# Designing a nanobody against an XRE family regulator

The target is an XRE family transcriptional regulator from Pseudomonadota.

Target sequence: MDSRELVAWNMRRLRVGQTLSQERLAELAEVDRTYVSRLERMMENPSIGILDKIATALGVSIAELFAPPSAEEPKPKPLKAGRRPKVVE

Starting nanobody: DVQLVESGGGLVQAGGSLRLSCAASGFTFSSYGMYWGRQAPGKGREWVSGIAAEENKTAYASSVKGRFTISRDNAKNTLYLQMNNLKPEDTALYYCARIVGRGEAYAYWGQGTQVTVSS

Backbone model:
Amino acid sequence: MDSRELVAWNMRRLRVGQTLSQERLAELAEVDRTYVSRLERMMENPSIGILDKIATALGVSIAELFAPPSAEEPKPKPLKAGRRPKVVE
Amino acid sequence: DVQLVESGGGLVQAGGSLRLSCAASGFTFSSYGMYWGRQAPGKGREWVSGIAAEENKTAYASSVKGRFTISRDNAKNTLYLQMNNLKPEDTALYYCARIVGRGEAYAYWGQGTQVTVSS
Repeated sequence: MDSRELVAWNMRRLRVGQTLSQERLAELAEVDRTYVSRLERMMENPSIGILDKIATALGVSIAELFAPPSAEEPKPKPLKAGRRPKVVE
Repeated sequence: DVQLVESGGGLVQAGGSLRLSCAASGFTFSSYGMYWGRQAPGKGREWVSGIAAEENKTAYASSVKGRFTISRDNAKNTLYLQMNNLKPEDTALYYCARIVGRGEAYAYWGQGTQVTVSS
């Protein structure tokens, strides 16, 4: 996966996992209302500064936006603490 | 077993303050970002504030910015939300949640603590 694919994949994973719409994440990150959508569609080449704002809004370090997907270890965590499962897309 | 237990909710008059706590266990707390959400009756869930594993990286919903402060104590495995200048519209069930890790299918959150702000 190239860098824009990694950013798109991780932004979506982290955003959906926090029940954040694309527009809501854009508001929190103080970027244009449609910018998150365009990033997730790989239609932008973002600056490091913009990625830092997005990572901060998602509660992660910027490095997490570039983390490769775990191809070999997709296992569910125990569900005892969670009351309602969420789908992570 | 991941467990998140919120406390510190209660009834408070408008303009007052509360401090919420979230005790975490069953995972390496210092390795995960955390957030607070809230849900008022008849409304959907609202994302309130988040903090990365790095305690200086925080974010706030515009409705609470300047009034609420998120913090964490990694030595005590505890997440906090200091809520100042409370308004009736802040009335909700407040829950803490762990940010989803790689390869995880489900989010983890606690049962929540009720905050009620009277005018």

All structures and binding changes here are computed, reflecting how a predictive model judges each variant's interface, and none is measured.

## The start of CDR3

The binder's Ile99, in its third binding loop (CDR3), rests against target Gln18. What does shortening it with p.Ile99Val do?

Result: Predicted binding is improved, and this design becomes the parent, the best so far and the basis for further substitutions. Val99 lightly contacts target Leu14, Gln18, Leu58, Gly59 and Val60, while binder Gly101 gains a backbone hydrogen bond to target Arg13. Losing one carbon may let the loop settle more closely.

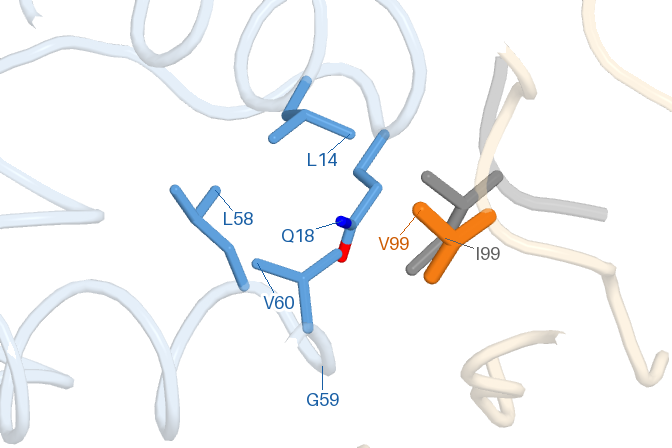
The p.Ile99Val site, with the old side chain gray, the new one orange, and target Leu14, Gln18, Leu58, Gly59 and Val60 blue. The close-ups each come from a single predicted structure, whose polar contacts are dashed; the description keeps to bonds found in a majority of the models.

Val99 now borders those five target residues. How does a polar side chain, p.Val99Asn, fare among them?

Result: The design ranks far lower, and the model cannot place it reliably. Asparagine probably gives up water without finding enough hydrogen-bond partners in this largely nonpolar patch. Val99 stays.

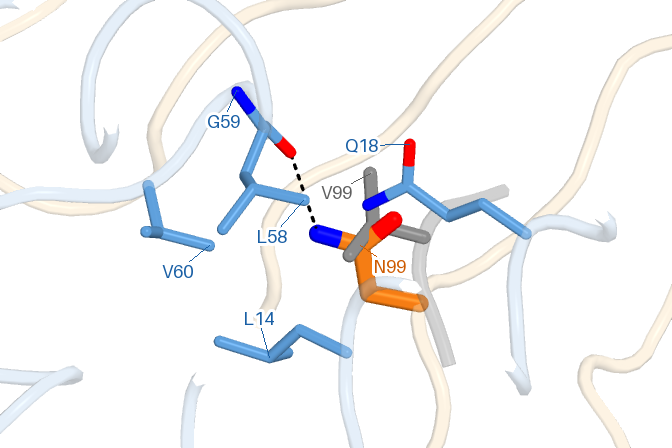
The p.Val99Asn site, with target Leu14, Gln18 and Leu58 to Val60.

## Across CDR2 and CDR3

Binder Glu54, in CDR2, has no consistent contact with the target. Does p.Glu54Tyr make a difference?

Result: Predicted affinity is lower, and the binding arrangement becomes uncertain. The contacts do not explain the loss, and the parent keeps Glu54.

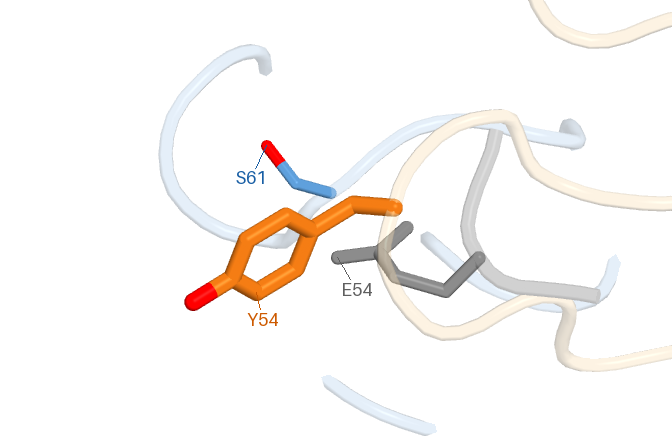
The p.Glu54Tyr substitution, shown with target Ser61.

In CDR2, binder Lys57 forms a salt bridge with target Asp52, while Tyr108 in CDR3 grazes target Arg84. What follows from combining p.Lys57Asp and p.Tyr108Asn?

Result: The model finds this design far less likely to bind and gives it no dependable placement, so both substitutions are dropped. Swapping an attractive charge pair for two repelling acids is a plausible cause, though the change at 108 may contribute.

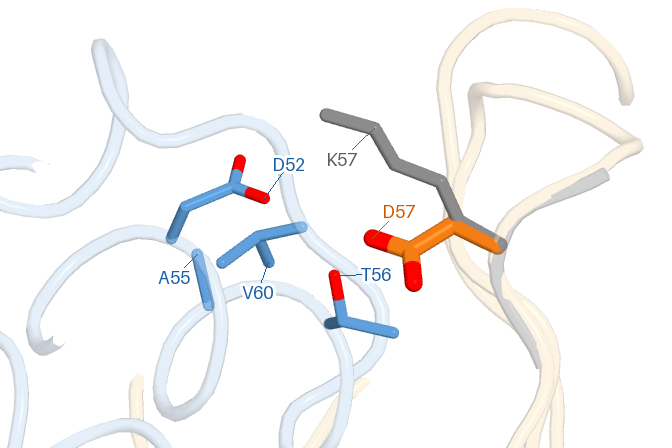
The p.Lys57Asp site, overlaid on the parent's pose, with target Asp52, Ala55, Thr56 and Val60.

The binder's Ala107, in CDR3, just reaches target Gly17 and Arg84. What happens when p.Ala107Asp adds a negative charge?

Result: The design ranks lower and is set aside. Asp107 lies against target Gly17, but the binder shifts. Its framework Trp47 gains packing with target Gln18, while its Gly101 loses the hydrogen bond to target Arg13. Accommodating the charge may pull the loop out of position.

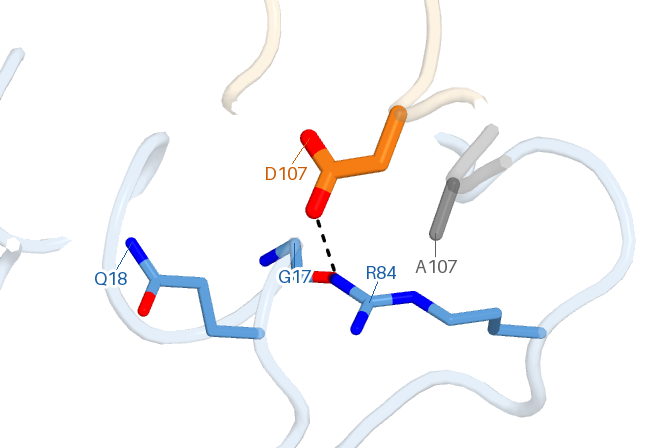
The p.Ala107Asp site, with target Gly17, Gln18 and Arg84.

Binder Arg102, midway along CDR3, leans on target Ala67. How does p.Arg102Lys, which preserves the charge, compare?

Result: Predicted binding is reduced, so arginine remains. Lys102 makes only a glancing contact with target Arg13. Positive charge alone seems insufficient, and arginine's longer reach and flat, hydrogen-bonding tip may matter.

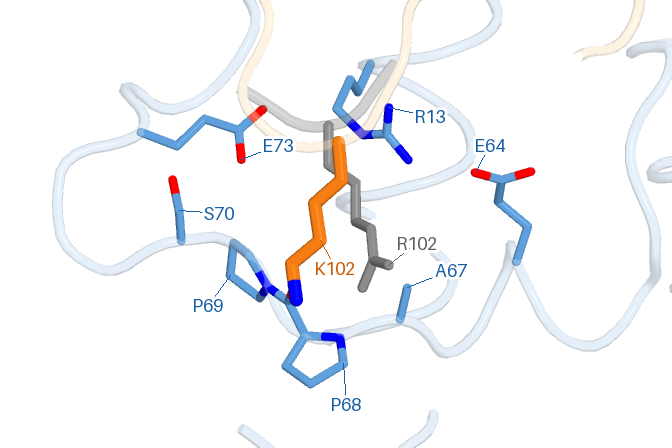
The p.Arg102Lys site, with target residues including Arg13, Glu64, Ala67 and Pro68.

Binder Val100 sits against target Arg13, Leu14 and Gly17, with a backbone hydrogen bond to Arg13, and binder Tyr108 still skims target Arg84. What do p.Val100Leu and p.Tyr108Phe do together?

Result: Predicted affinity is higher, and both enter the parent. The binder repositions, with Leu100 against target Gly17 and Phe108 lacking a regular partner. Leucine's extra length may suit the target helix, where glycine leaves room, but this comparison cannot divide the credit.

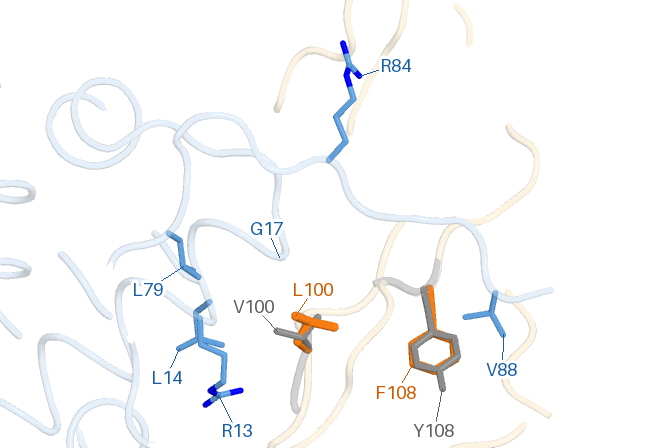
The p.Val100Leu and p.Tyr108Phe sites, with target residues including Arg13, Leu14, Gly17 and Arg84.

Back in CDR2, binder Thr58 brushes target Thr56. What is the effect of the longer, charged side chain in p.Thr58Lys?

Result: Predicted binding is essentially unchanged, and the parent stands. Although the binder moves, Lys58 still only brushes target Thr56, suggesting that neither side chain contributes much.

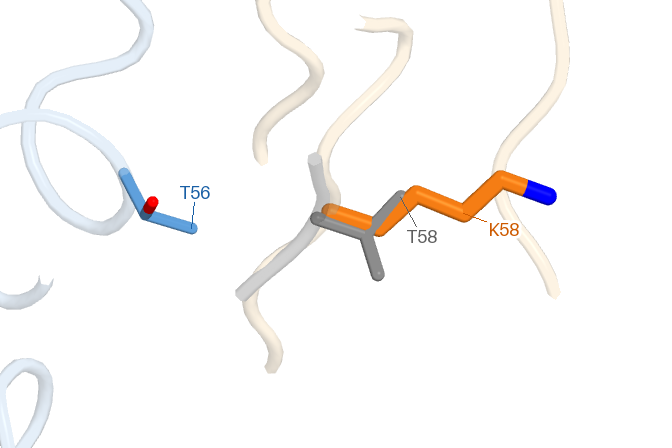
The p.Thr58Lys substitution beside target Thr56.

Binder Ala52, also in CDR2, lies against target Gly59. How does the model respond to p.Ala52Gln?

Result: The design ranks about level with the parent and is not adopted. Gln52 nestles against target Thr56, Gly59 and Val60, hydrogen-bonding to Thr56 and the Val60 backbone. As the binder shifts, its Arg102 gains a salt bridge to target Glu64 but loses a hydrogen bond to the backbone of target Pro68. The new bonds may merely repay the cost of burying polar groups.

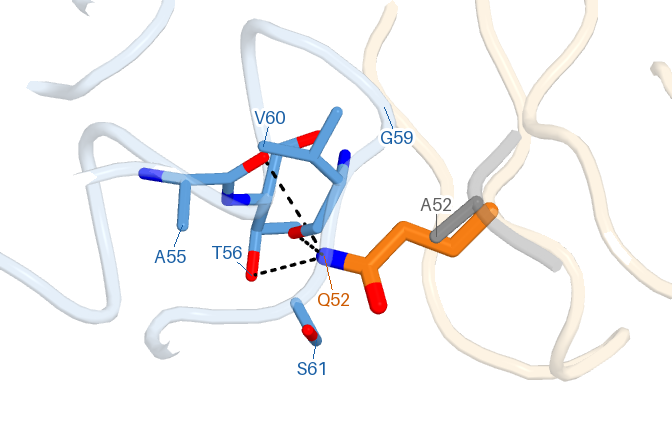
The p.Ala52Gln site, with target residues including Thr56, Gly59 and Val60.

## CDR3 along the target surface

The binder's Leu100 meets target Gly17, while its Phe108 has no persistent contact. What comes of enlarging both with p.Leu100Trp and p.Phe108Trp?

Result: The pair is predicted to destabilize the complex greatly, and no clear binding mode emerges. Tryptophan may crowd the helix at 100 or disturb the loop at 108, and the two effects cannot be separated. Neither is kept.

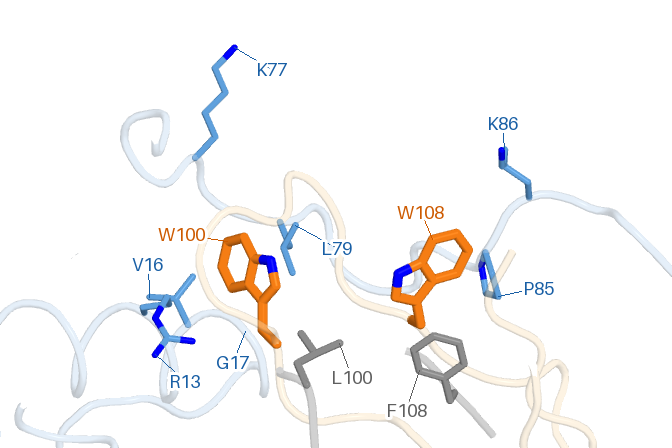
The p.Leu100Trp and p.Phe108Trp sites, with target residues including Arg13, Val16, Gly17 and Leu79.

Binder Arg102 contacts target Ala67 and hydrogen-bonds to the backbone of target Pro68. What if p.Arg102Gly removes its side chain?

Result: Predicted affinity is far lower, with no trustworthy arrangement of the complex. Glycine probably both forfeits contacts and loosens the loop. Together with the lysine design, this points to a preference for arginine itself, which stays.

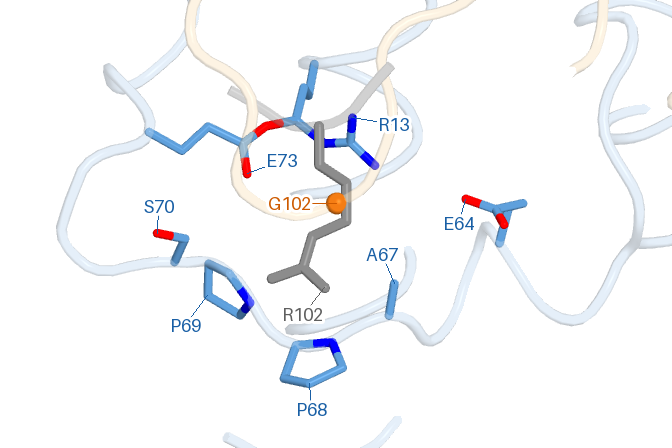
The p.Arg102Gly site, with target residues including Glu64, Ala67 and Pro68.

Binder Ala107 now makes faint contact with target Gly17 and Val88. How does p.Ala107Thr fare?

Result: This design ranks higher and becomes the parent. Thr107 hydrogen-bonds to the backbone of target Gly17 and rests on target Leu79. Its hydroxyl can donate a hydrogen bond to a backbone carbonyl, which neither alanine's side chain nor charged aspartate's can do, and that may explain the preference.

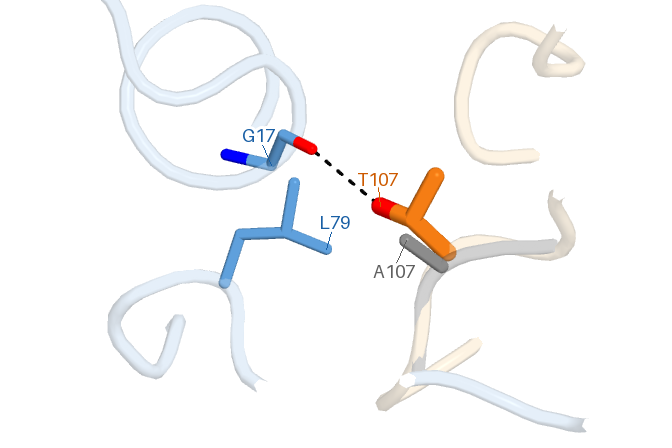
The p.Ala107Thr site, with the earlier binder overlaid on the new pose, beside target Gly17 and Leu79.

Binder Leu100 still sits on target Gly17. With Thr107 and Phe108 in the binder, what does restoring the original residue through p.Leu100Val do?

Result: Predicted binding is sharply reduced, so leucine is retained. Val100 lies against target Leu14 instead of Gly17. This single substitution shows that leucine matters to the prediction in this parent, perhaps because valine is too small to fill the space along the helix.

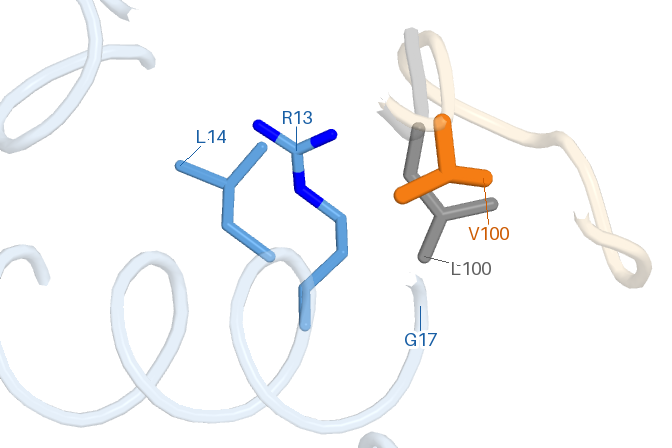
The p.Leu100Val site, with target Arg13, Leu14 and Gly17.

Isoleucine matches leucine in size but branches like valine. How does p.Leu100Ile compare at the same contact with target Gly17?

Result: The model rates it about as likely to bind as the parent, which keeps Leu100. Ile100 contacts target Leu14, and binder Arg102 loses its packing with target Ala67. Since valine also moves to Leu14, side-chain size seems a better explanation for its drop than the change of partner.

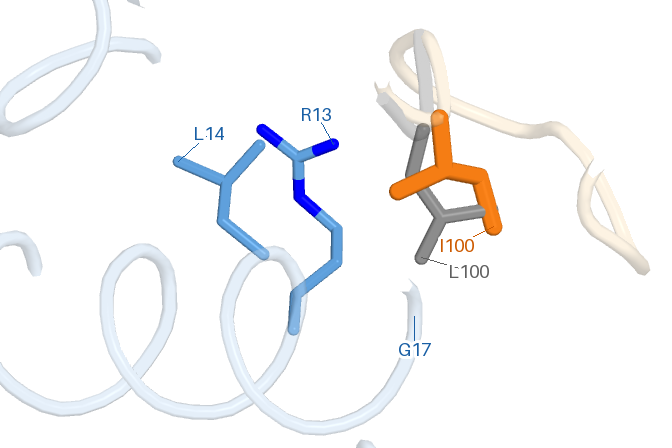
The p.Leu100Ile site, with target Arg13, Leu14 and Gly17.

## CDR1 and the middle of CDR3

In CDR1, binder Tyr35 lies against target Gln18 and hydrogen-bonds to the backbone of target Gly17. What happens when p.Tyr35Phe removes its hydroxyl?

Result: The substitution is predicted to stabilize the complex and is carried forward. Phe35 keeps the Gln18 contact without the hydrogen bond. Binder Thr107 already bonds to that stretch of backbone, so a second hydroxyl may cost more to bury than it returns.

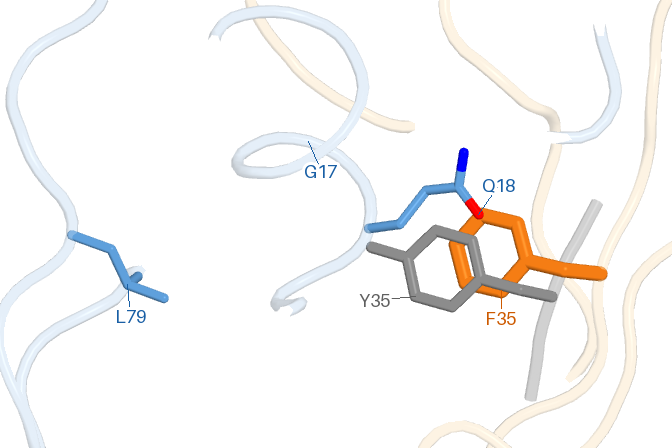
The p.Tyr35Phe site, with target Gly17, Gln18 and Leu79.

The binder's Gly103 and Glu104, in CDR3, each lightly touch target Glu73. How do p.Gly103Tyr and p.Glu104Thr fare as a pair?

Result: The design ranks far below the parent, has no well-defined placement and is discarded. The loop may need glycine's freedom to turn, but the loss of glutamate could also be responsible.

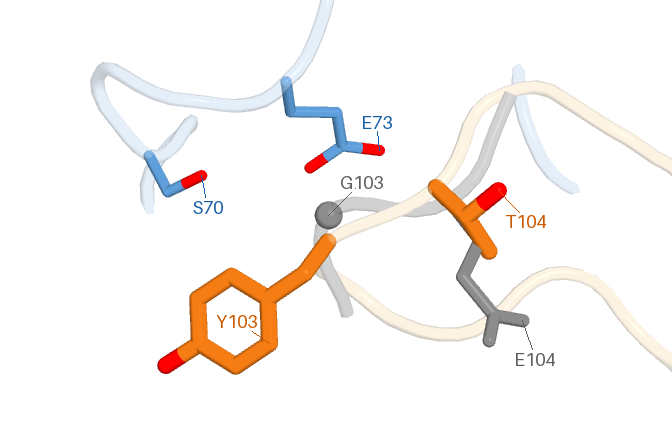
The p.Gly103Tyr and p.Glu104Thr sites, with target Ser70 and Glu73.

Binder Gly33, in CDR1, makes slight contact with target Gly59. What does a nonpolar side chain, p.Gly33Val, do here?

Result: By the model, binding is much less likely, and the complex has no settled geometry. Valine may not fit so near the target loop. Gly33 stays.

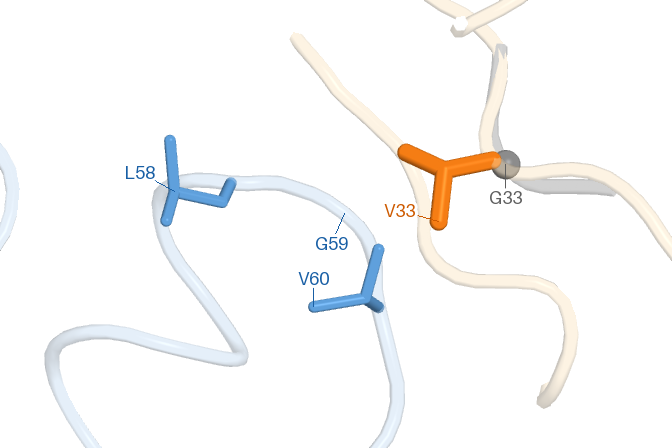
The p.Gly33Val variant overlaid on the parent's pose, with target Leu58, Gly59 and Val60.

At that same spot facing target Gly59, what about the flexible, charged side chain of p.Gly33Glu?

Result: Predicted binding is again greatly reduced, with no reliable placement, and glycine remains. Two very different side chains give the same outcome, suggesting a need for glycine's small size or backbone flexibility.

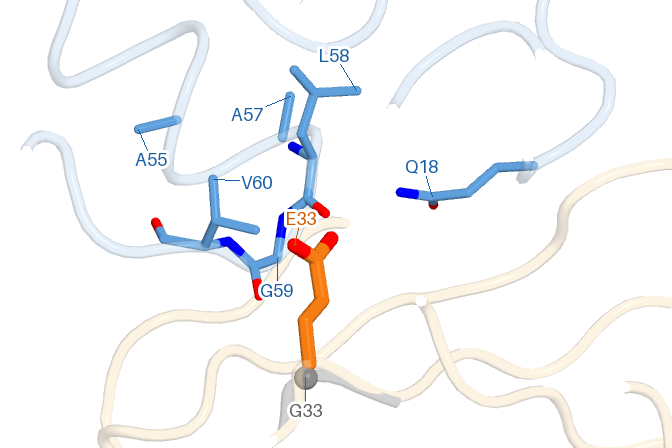
The p.Gly33Glu site, with target residues including Gln18, Leu58, Gly59 and Val60.

## The interface as a whole

The best design overall carries p.Tyr35Phe, p.Ile99Val, p.Val100Leu, p.Ala107Thr and p.Tyr108Phe. It ranks far higher than the starting nanobody, and its interface is predicted with confidence.

Final sequence: DVQLVESGGGLVQAGGSLRLSCAASGFTFSSYGMFWGRQAPGKGREWVSGIAAEENKTAYASSVKGRFTISRDNAKNTLYLQMNNLKPEDTALYYCARVLGRGEAYTFWGQGTQVTVSS

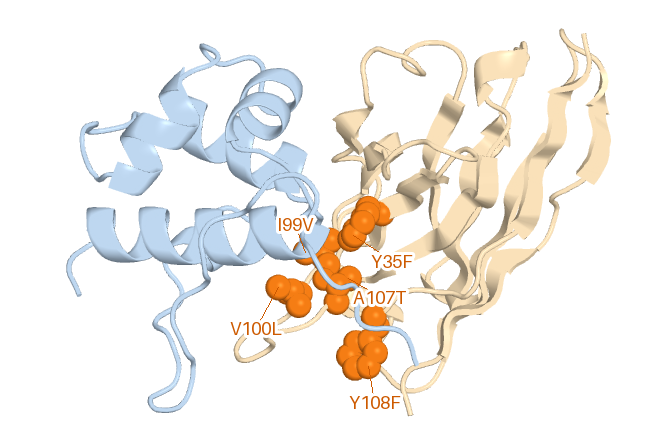
The final complex, with the target pale blue, the binder pale orange and the side chains that differ from the start as orange spheres.

The predictions favor a close fit around the target helix bearing Arg13, Leu14, Gly17 and Gln18. On the binder, that means phenylalanine at 35, a compact nonpolar valine at 99, leucine or isoleucine at 100, and threonine at 107 to bond with the target backbone. Binder Gly101 adds a backbone hydrogen bond to target Arg13, and arginine is preferred at 102, where it reaches target Glu64 and Ala67.

Other modelled contacts appear in both the starting and final designs. Binder Ala52 meets target Gly59, and binder Lys57 pairs with target Asp52. In the binder's framework, Trp47 engages target Gln18, Leu20 and Leu28, Ser62 hydrogen-bonds to target Glu27, and Lys65 pairs with target Glu30, although no design tests these three positions.

The predictions argue against adding bulk at binder position 33, or placing tyrosine at 54, asparagine at 99, valine at 100, lysine or glycine at 102, or aspartate at 107. Charge reversal at 57, tryptophans at 100 and 108, and changes at 103 and 104 also look unfavorable, though that evidence comes only from paired substitutions. Overall, the model favors side chains sized to fit this helix, and extra hydrogen bonds do not by themselves raise predicted affinity.